Mutating a minibinder against a MarR family regulator

The target is a DNA-binding transcriptional regulator of the MarR family from Mycobacteriales; the sequence used may be a single domain of it. The site is mostly helical, combining nonpolar side chains with acidic and basic ones, and includes a short threonine-containing loop. All structures and binding outcomes described here come from computation, not measurement.

Target sequence: MAEEDLVDLFDHLVRVEILLWNAVERRLRDDHAMPLPWFEMMRVADRPGGARVRDIAEALTITEGGASKIVDRVQAAGHAERRRDPTDGRSSRITLTPSGVRGLRAATESVRAELAERIGAVLGADSVDRLDATLRLLRAANLSAAPTAEPTKE

Starting binder, 77 residues: MSFSEEDAESIDRAFDAADEYEESGFEDEDALEEILEALEDLAETDPPLAYYNARFFASYVPPSPEEFEELRERIRA

Computed backbone of the complex, before any changes:
């Protein structure tokens, strides 16, 4: 397999990601008036115990100041709240309100439907499964090759 | 990964300008220009991060102005 074939493969991966990202962004805006960053933040916060602002900043590849501003806007819309961390009373966790949980579920349904059309209908089930397995392999190999950032204590 | 102090400052400037833009009902052209200038400064020090942030802000600031698409194209070039 020629090296130029891998360069072409890389170009295809990049362009597909861009096209799918744009499709998801438009679908969220059209169906829910929801900015994609809100969707991403809410997905991070949708876990047992909620998420810290630092967790959101890391997941979204933005600053903690920026993440805090997104949290404030999502909270103002009634979808999230800041709660005291039960394991550390000086810090807070971002959790979804019942409205936020319902909003995230509805938004996720729209995203799932969009991706079913753009991926599922194009490839068929067997091809989707093989692609997923391949992408999981590549992700694991490339994450294990990168050093894990050590969390700074305190 | 943490950002350099300069990159973090550029990202924070973009968020501050986005607040001003939203408070104006997305009508304040000077605030929009401030977002774009912050992202251009970021592109001078970390082009991949600037490309990501340009895409991020195009989604964060509804409606998505064409200026972010033009900026992303310049960064990729």

In the starting model, binder helix 1 lays F15 against target I62, G66, K69 and I70, while its D16, D19 and E22 pair with target K69 or R73. Binder F3, I11 and D12 gather around target loop residue T63. From binder helix 3, Y52 meets target L60 and T61, R55 meets target E17 and W21, and F56 and Y60 cover target P37 and I70. Each variant is compared with the parent, the best design up to that point.

1. P62L with R72S ranks far worse than the starting design. Binder P62, in a loop, rests against target R29, and R72, in helix 4, only grazes target W21; neither replacement keeps a steady contact. Such small losses hardly explain the drop. Proline may help set the loop's shape, but the two mutations are not separated.

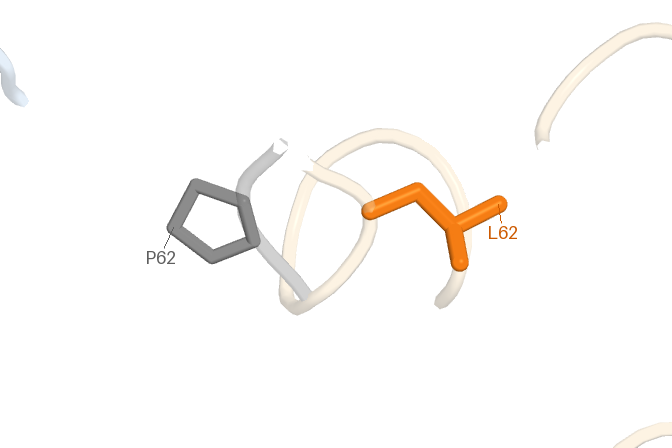
P62L with the old binder laid onto the new pose, the old side chain gray and the new one orange; target residues, blue in the close-ups, are too distant to be drawn here. In every panel, a dashed line is a polar contact in that particular model; the description keeps to bonds found in a majority of the models.

2. F56M is predicted to be beneficial. In helix 3, the phenylalanine lies against target P37, I62 and I70, whereas the methionine keeps only P37. Nearby, binder S59 gains hydrogen bonds to target E25 and the backbone of target L36. Binder S59, Y60 and P62 lose their packing on target W21, P37 and R29, respectively. A flexible side chain in place of a rigid ring may let the helix settle into a better position. F56M is carried forward.

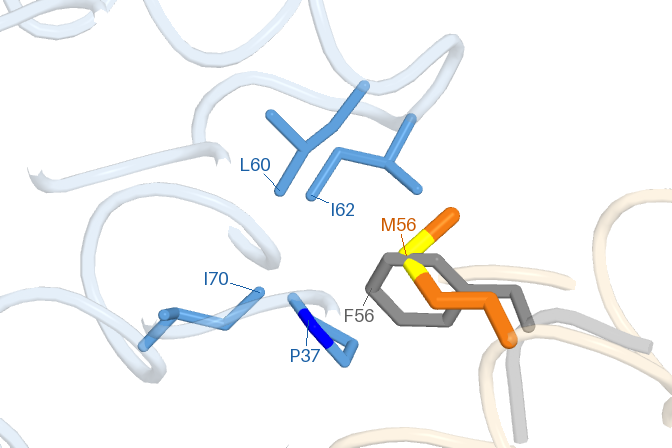
F56M beside target P37, L60, I62 and I70.

3. With R55Y and S59Q, predicted binding is much weaker, and the model cannot place the binder with confidence. In the parent, R55 forms a salt bridge with target E17 and leans on W21, while S59 sits close against target E25, L36 and P37. Tyrosine cannot supply the positive charge, and glutamine may be too long for the serine's space. Either could be responsible.

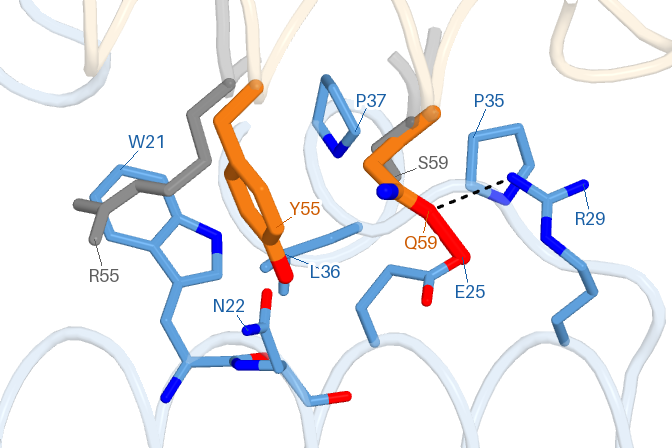
S59Q and R55Y, with target residues including W21, E25, L36 and P37.

4. Y60L is predicted to be neutral. The helix 3 tyrosine touches target I70, and the leucine touches both I70 and P37. An aliphatic side chain appears to serve this nonpolar patch as well as an aromatic one. The parent keeps Y60.

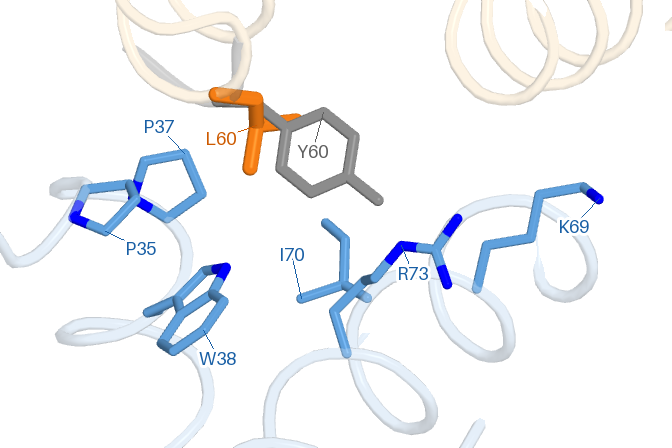
Y60L near target P37, W38, I70 and R73.

5. D12M plus F15Y underperforms badly in silico, leaving no reliable docked structure. Both positions lie in helix 1. The parent's D12 hydrogen-bonds to target T63, a role methionine is poorly suited to. F15 lies against target G66, whose lack of a side chain lets a ring approach closely, between I62, K69 and I70. An added hydroxyl may not fit there, though the pair cannot show which change matters.

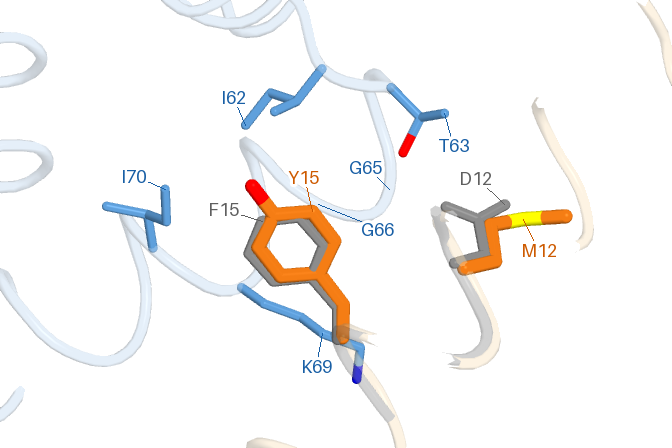
F15Y and D12M, with the variant laid onto the earlier design's pose, near target I62, T63, G66, K69 and I70.

6. D12S with M56V comes out far behind in the prediction, again with an uncertain binding position. Serine can hydrogen-bond but may be too short to reach target T63 as D12 does. Valine is shorter than the methionine that contacts target P37, and its branching is less favorable in a helix. Variants 5 and 6 both remove D12, which hints at its importance without isolating it.

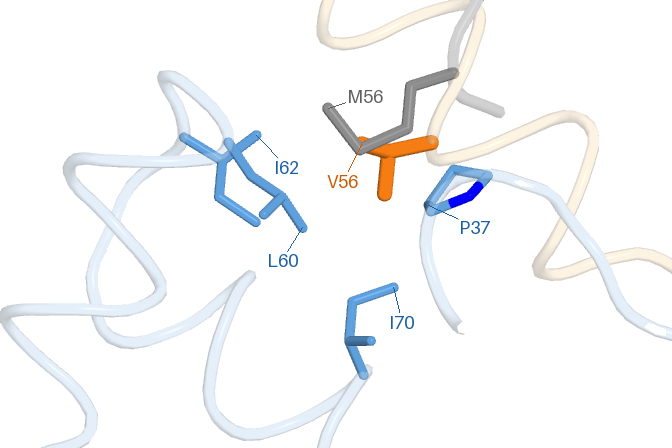
M56V beside target P37, L60, I62 and I70.

7. Y51L ranks about level with the parent. This helix 3 tyrosine merely brushes target I18, and the leucine has no lasting contact. The ring seems to contribute little at this edge of the interface, and the parent is unchanged.

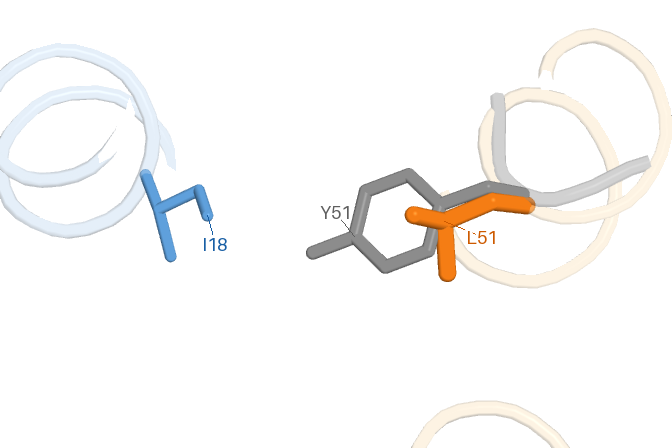
Y51L next to target I18.

8. Y52H with Y60L outperforms the parent in silico. Binder Y52 has no steady contact in the current parent, although it reached the target in the starting model. The smaller H52 hydrogen-bonds to the backbone of target L60 and packs against T61, restoring those interactions. At binder position 60, contact shifts from target I70 to P37. Since Y60L alone is neutral in variant 4, the histidine is the likelier source of the gain, though it is not tested alone. Both mutations join F56M in the new parent.

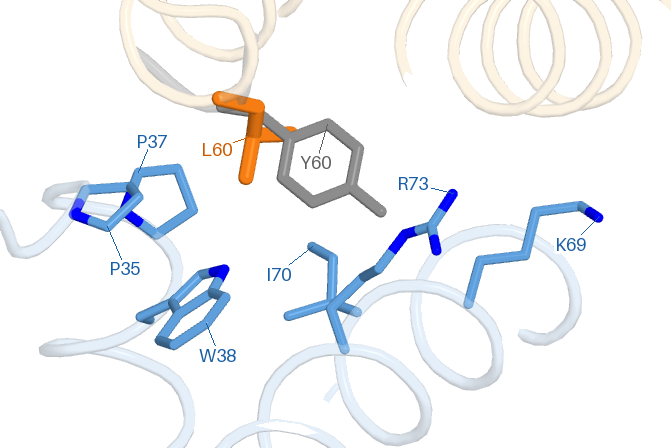
Y60L near target P35, P37, I70 and R73.

9. F15W and S59H together are predicted to be strongly deleterious, and no dependable pose emerges. Each puts a larger ring system into a close-fitting spot: F15 faces target G66 and its neighbors, and S59 hydrogen-bonds to target E25 and the L36 backbone. Crowding at either position is a plausible cause.

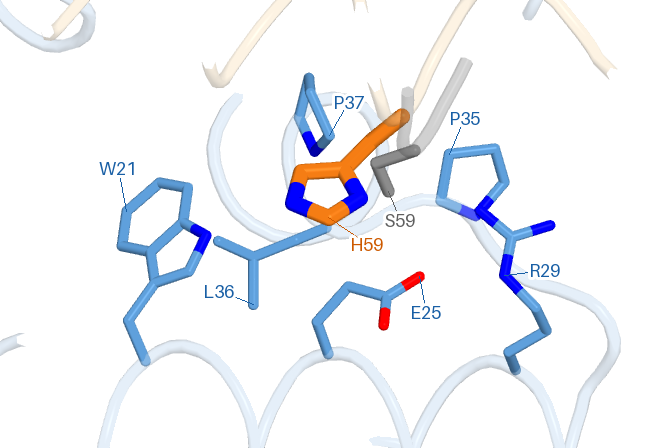
S59H among target W21, E25, L36 and P37.

10. E23R with E37D leaves predicted binding about the same. Binder positions 23, in helix 1, and 37, in helix 2, have no steady target contact before or after. Binder S59 picks up a backbone hydrogen bond to target R29, without evident benefit. Neither mutation is kept.

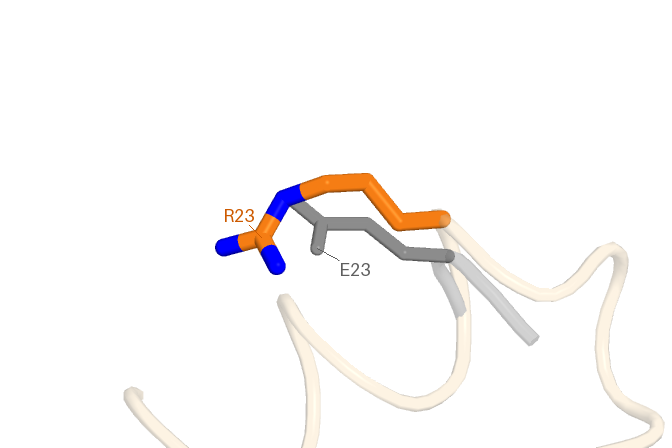
E23R, with no target residue close enough to draw.

11. I11L with R55Q ranks far worse. Binder L11 touches target T63 just as the isoleucine does. Q55 stays against target W21 but loses the salt bridge to E17, and binder M56 loses contact with target I62. The missing charge pair is the most visible explanation, although a contribution from I11L cannot be excluded.

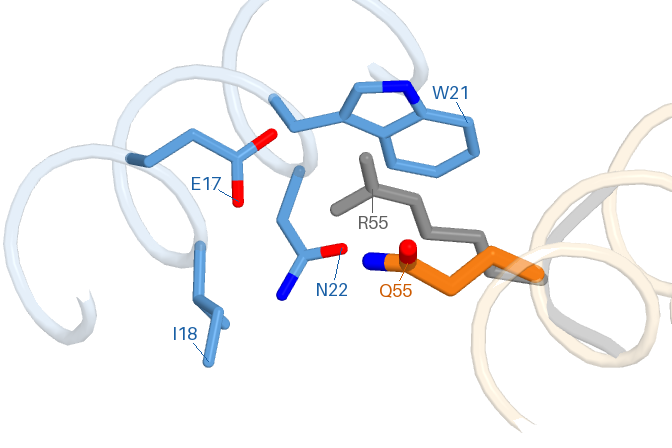
R55Q facing target E17, I18, W21 and N22.

12. M56F, which restores the original residue, comes out behind in the prediction. In this parent, M56 reaches target P37, L60 and I62. The phenylalanine keeps these and also touches target E40, while binder Y51 loses target I18. The ring may sit poorly beside a carboxylate or push the helix out of place. As in variant 2, methionine is favored even though phenylalanine touches more of the target.

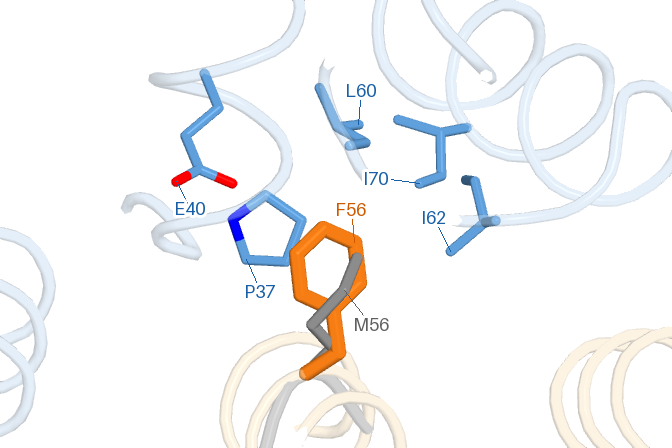
M56F among target P37, E40, L60, I62 and I70.

13. Predicted binding is much weaker with F15W and R55V. Binder W15 still lies against target G66, K69 and I70 but no longer meets I62, so the larger ring gains no extra coverage. V55 retains target W21 and loses the salt bridge to E17. Both sides of the interface are disturbed, and the drop cannot be assigned to either.

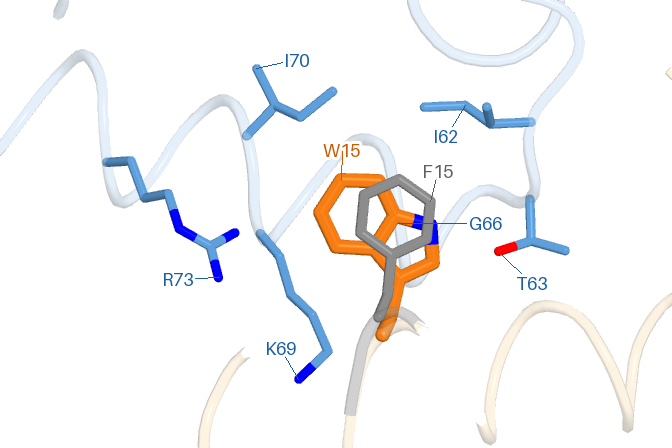
F15W near target I62, G66, K69 and I70.

14. E23R alone makes no real difference to the ranking. Neither side chain holds a contact with the target. In agreement with variant 10, reversing this charge seems harmless, even though neighboring binder E22 pairs with target R73. The parent keeps E23.

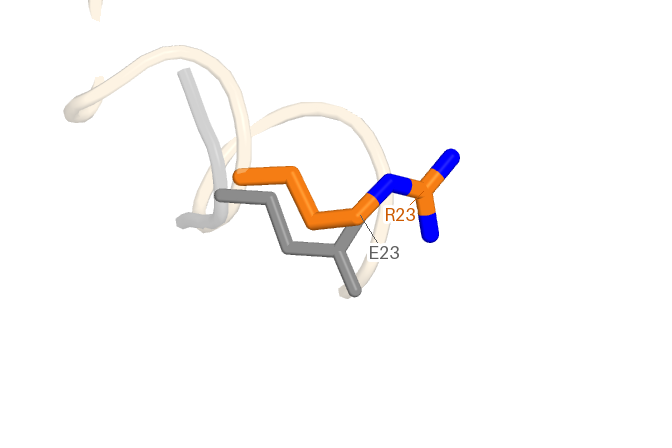
E23R, with no target residue within drawing distance.

15. F3Y with F15I underperforms by a wide margin in silico. In the binder's N-terminal loop, Y3 keeps target I62 and T63, loses T61 and adds a hydrogen bond to the I62 backbone. Binder I15 keeps only target G66 and K69, giving up both I62 and I70. Elsewhere, binder I11 gains target I62, while binder D19 and Y51 lose packing on target K69 and I18, respectively. Isoleucine probably cannot span the patch that the flat ring covers, though F3Y may share the blame.

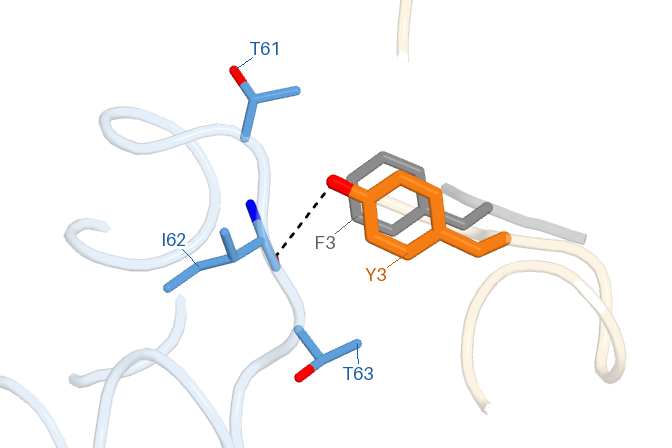
F3Y beside target T61, I62 and T63.

16. D19E is predicted to be neutral. The helix 1 aspartate forms salt bridges with target K69 and R73, while the longer glutamate pairs with K69 only. The backbone of binder L60 gains a hydrogen bond to target R73, which may compensate, and binder Y51 loses target I18. Either acid appears acceptable, and D19 stays.

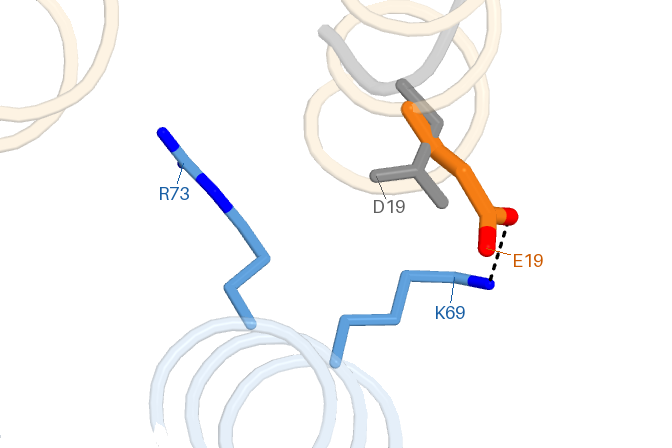
D19E facing target K69 and R73.

17. R55P ranks worse than the parent. Proline keeps contact with target W21 but loses the E17 salt bridge, and it tends to distort helices. The interface rearranges: binder R72 takes over target E17, binder R76 pairs with target D11, and binder N53 hydrogen-bonds to the target T61 backbone, while binder E22 stops packing on target R73. These substitute contacts may explain why the drop is smaller than in the other R55 variants, though each of those carries a second mutation.

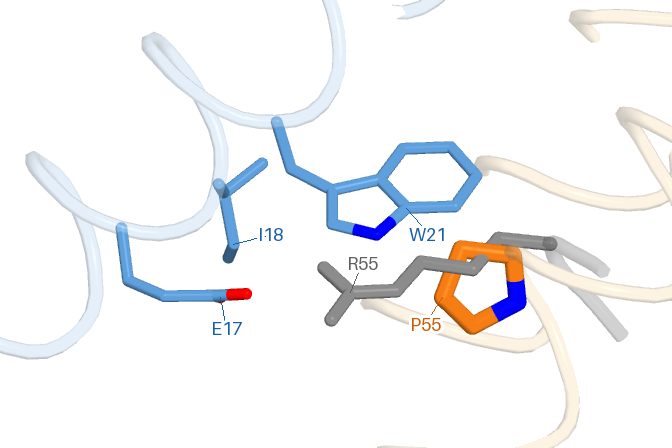
R55P near target E17, I18 and W21.

The best design overall is variant 8, carrying Y52H, F56M and Y60L. It ranks far better than the start, and its interface is predicted with confidence.

Final sequence: MSFSEEDAESIDRAFDAADEYEESGFEDEDALEEILEALEDLAETDPPLAYHNARMFASLVPPSPEEFEELRERIRA

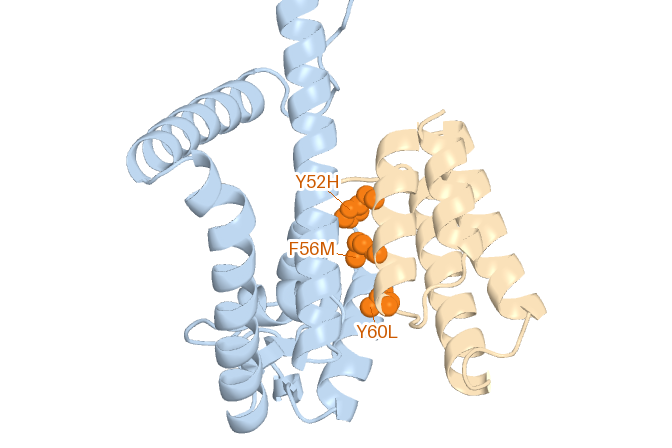
The whole final complex, with the target pale blue, the binder pale orange and side chains that differ from the start as orange spheres.

Against this target, the predictions favor two binder helices that combine close nonpolar packing with complementary charges. On helix 1, they favor F15 over the patch formed by target I62, G66, K69 and I70. Every variant with a larger, more polar or branched residue there falls far behind, though always alongside another mutation. The same caveat applies to keeping D12, which joins binder F3 and I11 around target T63. Acids at binder positions 16, 19 and 22 face target K69 and R73; only 19 is varied, and it accepts aspartate or glutamate.

On helix 3, the predictions favor H52 for the target L60 backbone, R55 for target E17 and W21, and flexible M56 for target P37, L60 and I62. Small, polar S59 appears to suit target E25 and the L36 backbone, while binder position 60 accepts leucine or tyrosine. Binder positions 23, 37 and 51 tolerate the changes tried. The results argue against removing the charge at 55 or returning to phenylalanine at 56 and, less directly, against enlarging 15 or 59 or replacing binder P62 and R72 together. Binder R76 remains near the like-charged target R15, a possible repulsion that no variant tests.